A binder for this site on the site-specific recombinase XerC from Candidatus Accumulibacter faces a chemically mixed surface. Its strands present aromatic rings, charged side chains and exposed backbone groups close together, so covering the nonpolar parts also means providing for their polar neighbours. The binder here is a nanobody of 114 residues. Every structure is computed, and every statement about binding rests on a predicted rating of the interface, not on a measurement.

Target sequence: MAQIKFGKISLQGLALPPAGKRLTVYDTKVPKLALRVTPAGTKTFYVVKRAGTEMAWVKLGAFPEMTVEKAQAEAERILGEFASGANPAEARRTFKAEPTLTKFFTEYGTRHGEKLVVWRDMQQRFRDYLQKPLGDQKLTSITRTMIARALSELEKAGKAPATVKLVRALASGIFGKAIEWGYLESNPAQGVKVAGRTVSRDCAD

Starting nanobody sequence: QVQLVESGGGLVQVGGSLRLSCVVSGSVSLNAFTGWYRQAPGKRREMVADISPEGSTDYAGSVKGRFTISRDNAKKTSYLQMNNVKPEDTGVYYCRLELMEDYWGQGTQVTVSS

Predicted starting complex, target first:
């Protein structure tokens, strides 16, 4: 199999195969990541993965609309996901490498939060409202439902709507950094609604 | 180990029809690039039809509208339906499965007689 180091320039510079032929090249960085080139010049990313007991191709997207970096990241995600499905130890290694929310918040403070003017307020909010319901949970185990439940409990305890909104904003910001730093792929706080909301029609009912 | 076994070749009259089959065994899925190639005497092996992992088909211009590639993933079998055959369709037909490596069958002879 032909291998090259995938990059924007190297993939743009590939010679087109003649009619009736296809060119397939593999990335040296992610060896199961392939680019398939047609005579018409269509360039499509695929990943070769194990699906159960069988090897298969999975389409990722077209170059250049899908960048090399995105294709490599998506290929690694898919390969890790199927390794997890066929290899429970790999799934546990992924979760074992990720901290609890409390431990991550310590790293969040060290790398980012300590530079913010509002850091003391953020620490207080985390300690008061997030640590007990979520702090011992691993980042990857915290779901949208769990966050919504934690916020709902604050409302039932009579906390002001503004307080609940600040706690939601803190959670969203923490998980945003978790994504930026590679601990998560999606933000579980995204789209979480405040249950029992007070309608601000510029003024509540 | 991966094996590809073609069948269904033989003699067919001009304008007739023939269906080729390729049974795939081993630790591979037909969610791969699968195809049919042919080689006439004294000529290079050429693509006849190809089907992508997602199911898109492509055909050589000389067979488009006459040949149909398909697959049955449950039976791990690729098919080439050859209709309205012509003398130039004569040759050895090979099935191909492409993953990290190329897998080829041993070929089946198709002879179109006038």
């Amino acid at each position: 199999m032909a291998q090259i180091k995938f990059g924007k320039i190297s993939l743009q510079g590939l010679a087109l195969p003649p009619a009736g032929k296809r060119l397939t090249v593999y990335d040296t960085k992610v060896p199961k990541l392939a680019l398939r080139v047609t005579p018409a010049g269509t360039k499509t990313f695929y990943v070769v993965k194990r699906a159960g007991t069988e090897m298969a191709w999975v389409k990722l997207g077209a170059f250049p609309e899908m960048t090399v970096e995105k294709a490599q990241a998506e290929a690694e995600r898919i390969l890790g996901e199927f390794a997890s499905g066929a290899n429970p130890a790999e799934a546990r290694r992924t979760f074992k490498a990720e901290p609890t929310l409390t431990k991550f918040f310590t790293e969040y403070g060290t790398r980012h939060g300590e530079k913010l003017v509002v850091w003391r307020d953020m620490q207080q909010r985390f300690r008061d409202y997030l640590q007990k319901p979520l702090g011992d949970q691993k980042l990857t185990s915290i779901t949208r439902t769990m966050i919504a439940r934690a916020l709902s409990e604050l409302e039932k305890a009579g906390k002001a709507p503004a307080t609940v909104k600040l706690v939601r904003a803190l959670a969203s910001g923490i998980f945003g950094k978790a994504i930026e730093w590679g601990y998560l792929e999606s933000n579980p706080a995204q789209g979480v609604k405040v249950a029992g909301r007070t309608v601000s029609r510029d003024c509540a009912d | 180990q991966v094996q590809l076994v073609e069948s269904g070749g033989g003699l067919v009259q001009v304008g007739g029809s023939l269906r080729l089959s390729c049974v795939v065994s081993g630790s591979v899925s037909l969610n791969a690039f699968t195809g049919w190639y042919r080689q006439a005497p004294g000529k290079r092996r050429e693509m006849v039809a190809d089907i992508s992992p997602e199911g898109s088909t492509d055909y050589a211009g000389s067979v488009k509208g006459r040949f149909t590639i398909s697959r049955d993933n449950a039976k791990k079998t690729s098919y080439l339906q050859m209709n309205n055959v012509k003398p130039e369709d004569t040759g050895v037909y090979y099935c191909r499965l492409e993953l990290m490596e190329d897998y080829w069958g041993q070929g089946t002879q198709v002879t179109v007689s006038s």

Residues are numbered sequentially along each chain, not by an antibody scheme. In the starting model, the binder's CDR1 pairs its backbone with target Met55 and Trp57. Binder Phe33 and Pro53 lie against target Tyr46 and Trp57, acidic binder residues meet target Arg22, Arg36 and Lys59, and the tip of CDR3 reaches target Tyr26 and Val48. Each variant is made from and compared with the reference, the most favorable design up to that point, which is initially the starting sequence.

When Val28Ile is applied, contact with the target is predicted to weaken. Binder Val28, in CDR1, only grazes target Glu54 and Met55, and isoleucine keeps no consistent contact at all. A backbone hydrogen bond appears between binder Met47 and target Gly20, but it does not rescue the variant. The extra carbon evidently finds no useful surface to cover, and Val28 is retained.

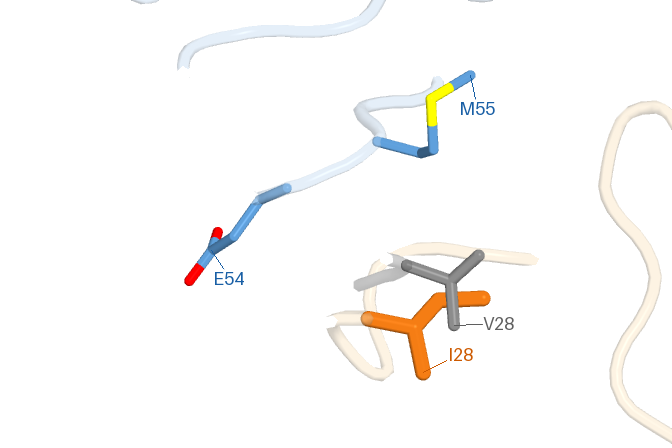
Val28Ile is shown beside target Glu54 and Met55, with the old side chain in gray, the new one in orange and target residues in blue. Only one of the repeated predictions is pictured each time, with dashes for its possible hydrogen bonds; some don't hold up in repeat predictions, and the text doesn't count them.

With Ala32Gly, predicted binding goes down. Both residues make only marginal contact with target Trp57 from this CDR1 position, but the surroundings shift. Backbone-to-backbone bonding between binder Ser29 and target Met55 is lost, as are the hydrogen bond from binder Glu98 to the Trp57 backbone and the contact of binder Leu99 with target Ala56. New contacts from binder Ser29, Asn31 and Met47 do not compensate. The alanine methyl may help hold the loop in shape, and it stays.

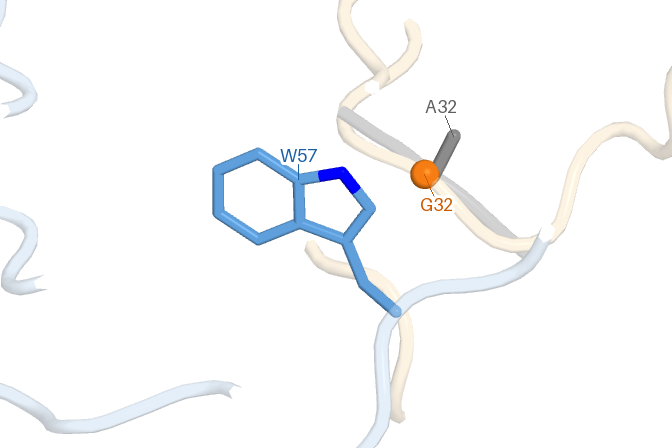
Ala32Gly is shown with target Trp57.

In this binder, Asn31Gly reduces modelled binding. The CDR1 residue bonds to target Trp57 backbone to backbone, and glycine preserves that bond, so the contacts do not explain the decline. Greater flexibility in a segment that pairs with a target strand is one possible cost. The reference is unchanged.

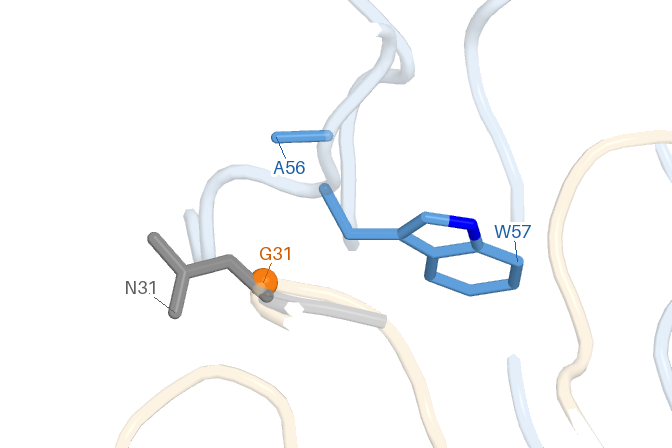
Asn31Gly is shown with target Ala56 and Trp57.

For predicted binding to the target, Leu99Phe is beneficial. In CDR3, binder Leu99 forms a backbone hydrogen bond with target Tyr26 and rests against target Met55, Ala56 and Trp57. Phenylalanine keeps all of these and also reaches target Val48, which binder Met100 ceases to touch. The side chain of binder Ser29 gains a hydrogen bond to the Met55 backbone as well. The broad ring probably fills this nonpolar patch more completely than leucine does, and the variant becomes the reference.

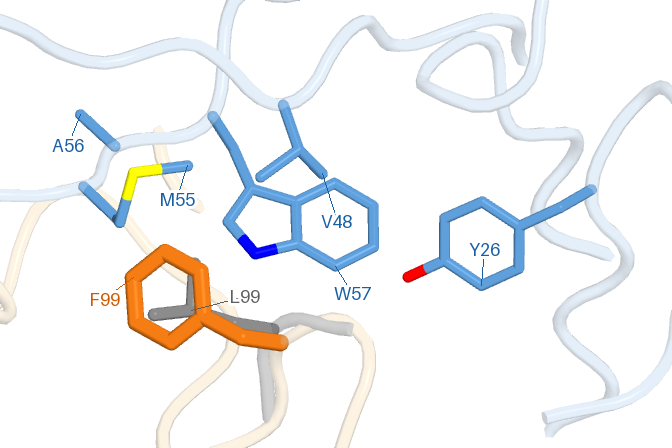
Leu99Phe is shown among target Tyr26, Val48, Met55, Ala56 and Trp57.

The Gly26Lys variant is expected to bind far less strongly than the reference. Binder Gly26, at the start of CDR1, skims target Glu54, and lysine does no more, forming no salt bridge despite its opposite charge. Further along the loop, binder Asn31 loses its backbone bond to target Trp57 and Ser29 loses its side-chain bond to target Met55, while binder Met100 regains target Val48. Glycine may permit a backbone conformation that lysine disfavors, and it is kept.

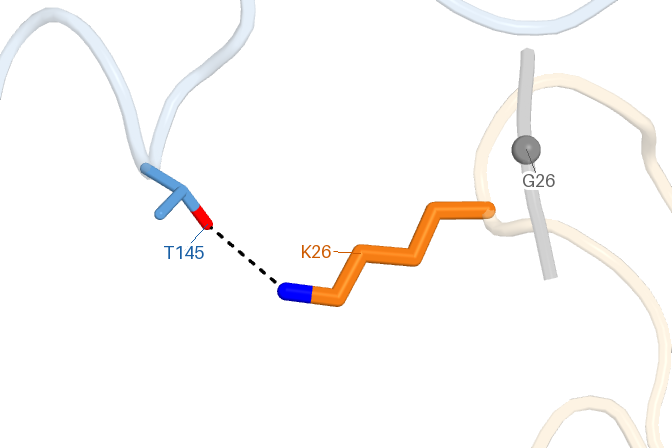
Gly26Lys is shown with target Thr145.

The Phe33Glu replacement severely compromises predicted affinity. The ring of binder Phe33, in CDR1, lies against target Arg36, Tyr46 and Trp57, whereas the glutamate variant cannot be placed reliably on the target. A carboxylate might seem a good partner for Arg36, but it gives up the flat nonpolar face and is costly to bury beside aromatic rings, which is the likely trouble. Phe33 remains.

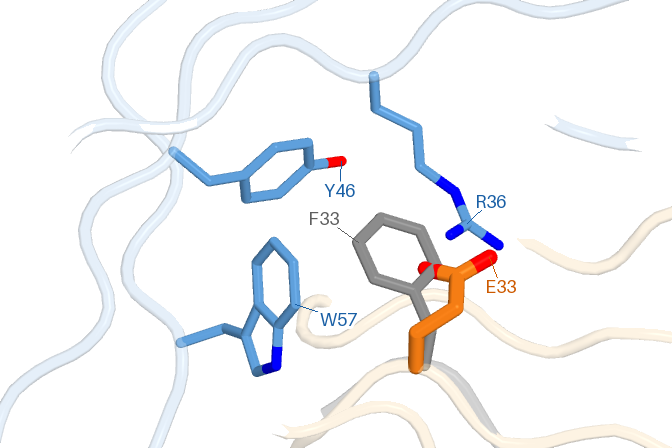
Phe33Glu is shown with target Arg36, Tyr46 and Trp57, the variant overlaid on the reference pose.

When Glu98Ala is applied, the modelled interaction should weaken sharply. Binder Glu98, in CDR3, forms a salt bridge with target Arg36 and a backbone hydrogen bond with target Trp57. Alanine preserves the hydrogen bond but cannot form the salt bridge, and no other contact changes. This points to the charge pair as a major contributor, and the glutamate is retained.

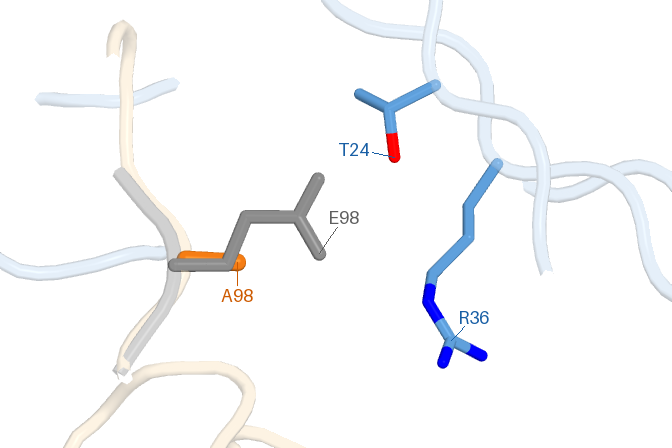
Glu98Ala is shown with target Thr24 and Arg36.

With Met100Phe, predicted binding stays about where it is. In the reference, this CDR3 methionine touches target Met1, Tyr26 and Lys32. Phenylalanine keeps Met1 and Tyr26 and exchanges Lys32 for target Val48 and Met55, while binder Ser29 loses its side-chain bond to the Met55 backbone. The gains and losses appear to cancel, suggesting that either large nonpolar residue can serve here. The reference keeps Met100.

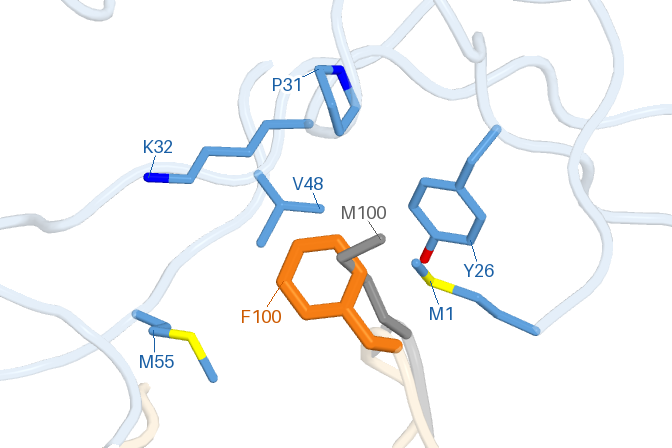
Met100Phe is shown with target Met1, Tyr26, Pro31, Lys32, Val48 and Met55, the old binder overlaid on the new pose.

In this binder, Val28Pro greatly reduces computed binding. Proline sits more firmly against target Glu54 than valine does, and binder Met100 picks up target Val48. However, the pose shifts, and the flanking binder residues Ser27 and Ser29 lose their hydrogen bonds to the backbone of target Met55. Proline restricts the main chain and lacks an amide hydrogen, so it probably distorts the segment that pairs with this strand. Val28 again stays.

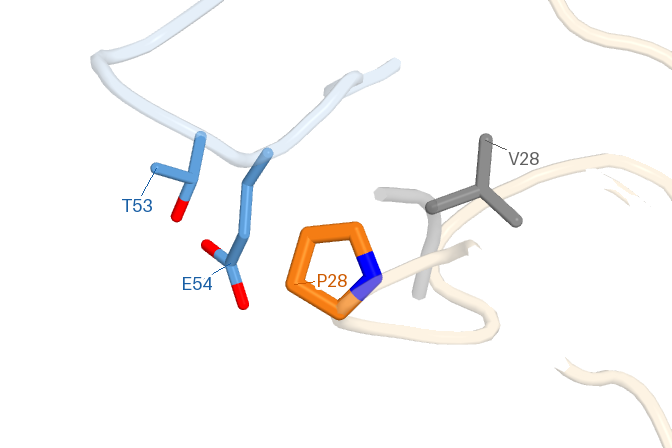
Val28Pro is shown with target Thr53 and Glu54, the old binder overlaid on the new pose.

For binding to the target, Ser52Thr is predicted to be beneficial. Serine and threonine at this CDR2 position both only brush target Tyr46, so the effect seems indirect. Binder Glu54 now lies against Tyr46, and binder Arg44 is no longer close to the like charge of target Lys21. Binder Ser29 gains contact with target Ala56 while giving up target Glu54 and its side-chain bond to Met55. The branched threonine may steady CDR2, although the contacts do not single out a cause. This variant, carrying Leu99Phe+Ser52Thr, becomes the reference.

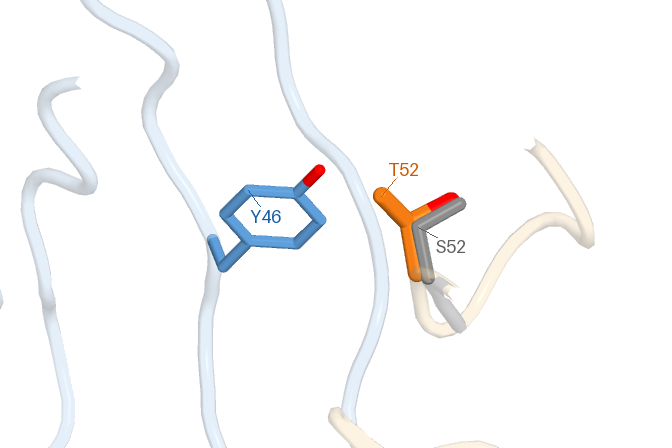
Ser52Thr is shown with target Tyr46, the old binder overlaid on the new pose.

The Ala32Tyr variant is predicted to bind much less strongly than the reference. For all its size, tyrosine has no more hold on target Trp57 than alanine. Binder Arg44 returns to the vicinity of target Lys21, while binder Glu98 gains a hydrogen bond to target Thr24 and binder Met100 gains contact with target Val48. These changes hardly account for so large a loss. The ring may be difficult to accommodate within the loop, and Ala32 is retained.

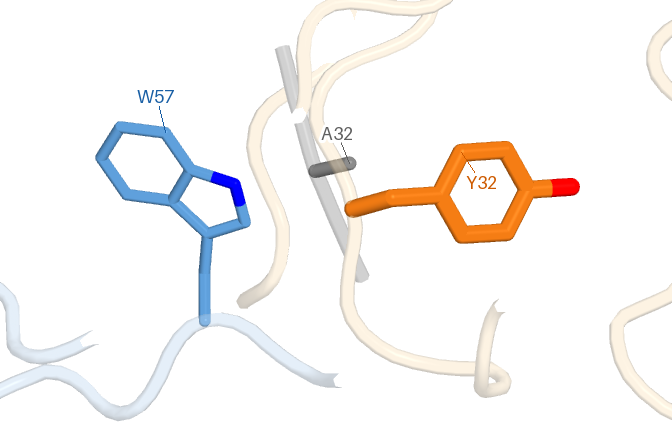
Ala32Tyr is shown with target Trp57.

The Ala32Gly replacement, now made on the reference containing Phe99 and Thr52, strongly compromises expected affinity. Contact with target Trp57 stays marginal. The contacts of binder Ser29 with target Ala56 and of binder Glu54 with target Tyr46, which arrived with Thr52, disappear. Ser29 returns to target Glu54 and its side-chain bond with Met55, and binder Glu98 bonds to target Thr24. Since both removing and enlarging the side chain are unfavorable, alanine seems to have the size that supports the loop, and it stays.

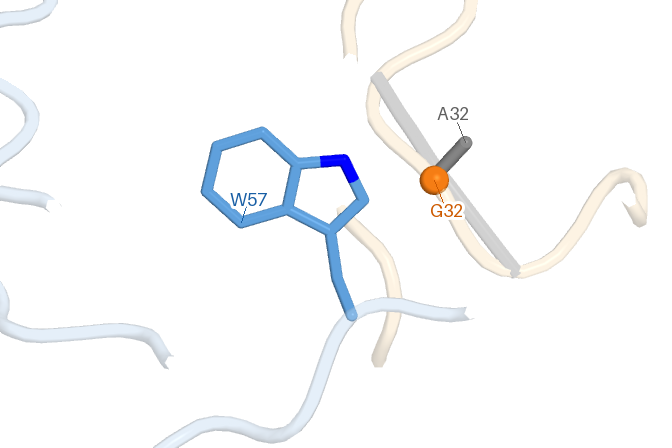
Ala32Gly is shown with target Trp57 in the design containing Phe99 and Thr52.

When Pro53Asn is applied, predicted contact with the target weakens drastically. Binder Pro53, in CDR2, nestles against target Tyr46 and Trp57, and with asparagine the model finds no dependable arrangement of the complex. Proline offers these aromatic residues a compact nonpolar ring and also constrains its own loop. A flexible polar amide does neither, which plausibly explains the loss. Pro53 is kept.

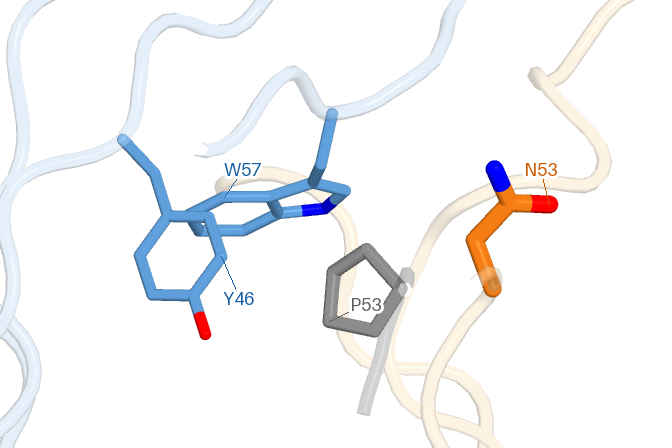
Pro53Asn is shown with target Tyr46 and Trp57, the variant overlaid on the reference pose.

With Pro53Val, modelled binding falls steeply. Valine still contacts target Tyr46 and Trp57. Elsewhere, binder Ser29 trades target Ala56 for target Glu54 and a side-chain bond to Met55, and binder Glu98 gains a bond to target Thr24, none of which clearly explains the fall. Taken with the asparagine result, this suggests that proline's shape or backbone constraint matters beyond its nonpolar character. The reference stands.

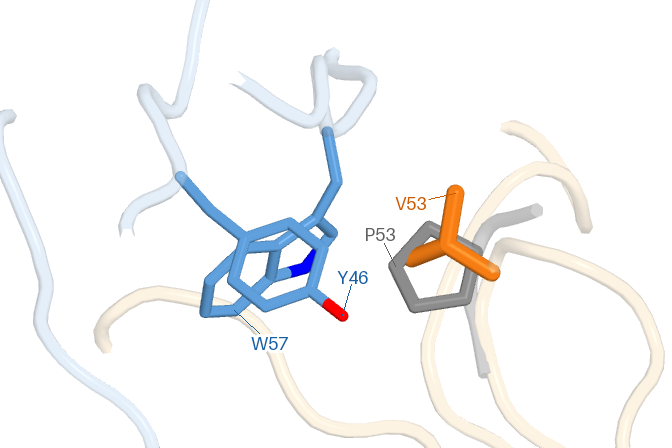
Pro53Val is shown with target Tyr46 and Trp57.

In this binder, Glu98Tyr reduces predicted binding by a wide margin. Glutamate supplies the salt bridge to target Arg36 and the backbone bond to target Trp57, while the tyrosine variant yields no trustworthy bound structure. Like alanine, tyrosine lacks the negative charge, and its bulk may add a steric penalty. Glu98 is retained.

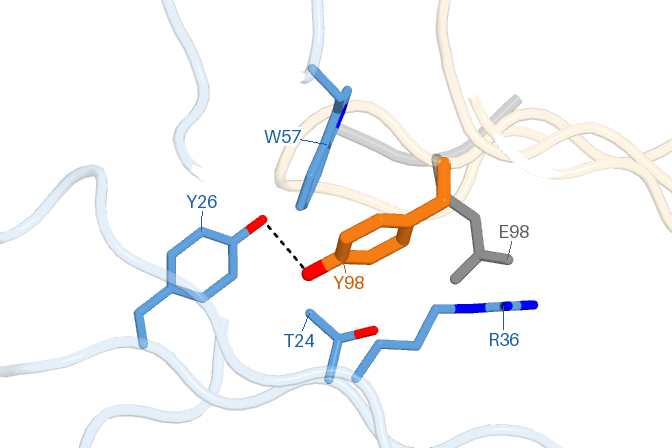
Glu98Tyr is shown with target Thr24, Tyr26, Arg36 and Trp57.

For computed binding to the target, Phe33Trp is very harmful. Tryptophan meets the same target residues as phenylalanine, namely Arg36, Tyr46 and Trp57. Binder Glu54, however, loses its close packing with target Lys59, and binder Ser29 leaves target Ala56 for target Glu54 and a side-chain bond to Met55. The larger ring may nudge neighbouring loops out of their preferred fit. Together with the glutamate result, this implies a need for both nonpolar character and a particular size, so Phe33 stays.

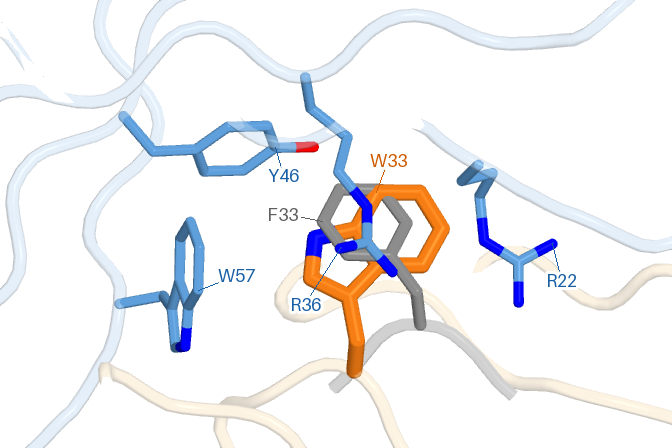
Phe33Trp is shown with target Arg22, Arg36, Tyr46 and Trp57.

The best design overall is Leu99Phe+Ser52Thr. It is predicted to bind far better than the starting nanobody, and its interface is modelled with confidence.

Final nanobody sequence: QVQLVESGGGLVQVGGSLRLSCVVSGSVSLNAFTGWYRQAPGKRREMVADITPEGSTDYAGSVKGRFTISRDNAKKTSYLQMNNVKPEDTGVYYCRLEFMEDYWGQGTQVTVSS

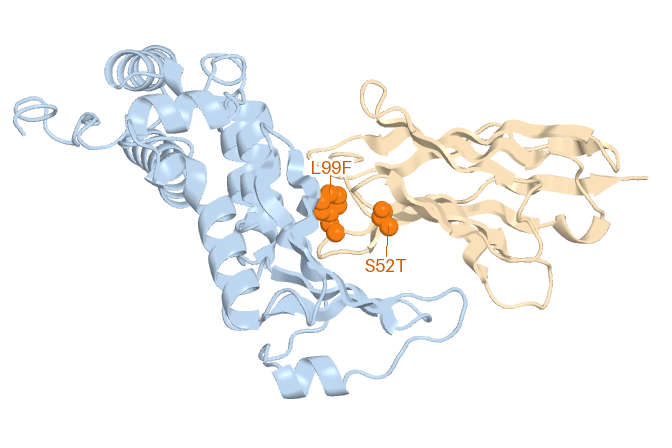
The whole final complex is shown with the target in pale blue, the binder in pale orange and the side chains of Thr52 and Phe99 as orange spheres.

For this target, the predictions favor a binder that combines backbone pairing, closely fitted rings and complementary charge. Binder Ser27, Ser29 and Asn31 pair with the backbone of target Met55 and Trp57, with Gly26, Val28 and Ala32 preferred around them, probably to preserve the shape of CDR1. Target Tyr46 and Trp57 are best met by phenylalanine at binder position 33 and proline at 53, with threonine preferred to serine at 52. Phenylalanine at 99 covers the patch from target Val48 and Met55 to Trp57, while position 100 accepts methionine or phenylalanine. Position 98 calls for glutamate opposite target Arg36. The final model also pairs binder Asp50 and Asp58 with target Arg22, binder Glu54 with target Lys59, and binder Lys76 with target Glu54, although no variant tests these pairs.

The predictions disfavor removing the charge at binder position 98, placing a charge or a larger ring at 33, and substituting asparagine or valine for Pro53. They also disfavor disturbing CDR1 with lysine at 26, isoleucine or proline at 28, glycine at 31, or glycine or tyrosine at 32, even though most of the residues replaced there have little direct contact with the target.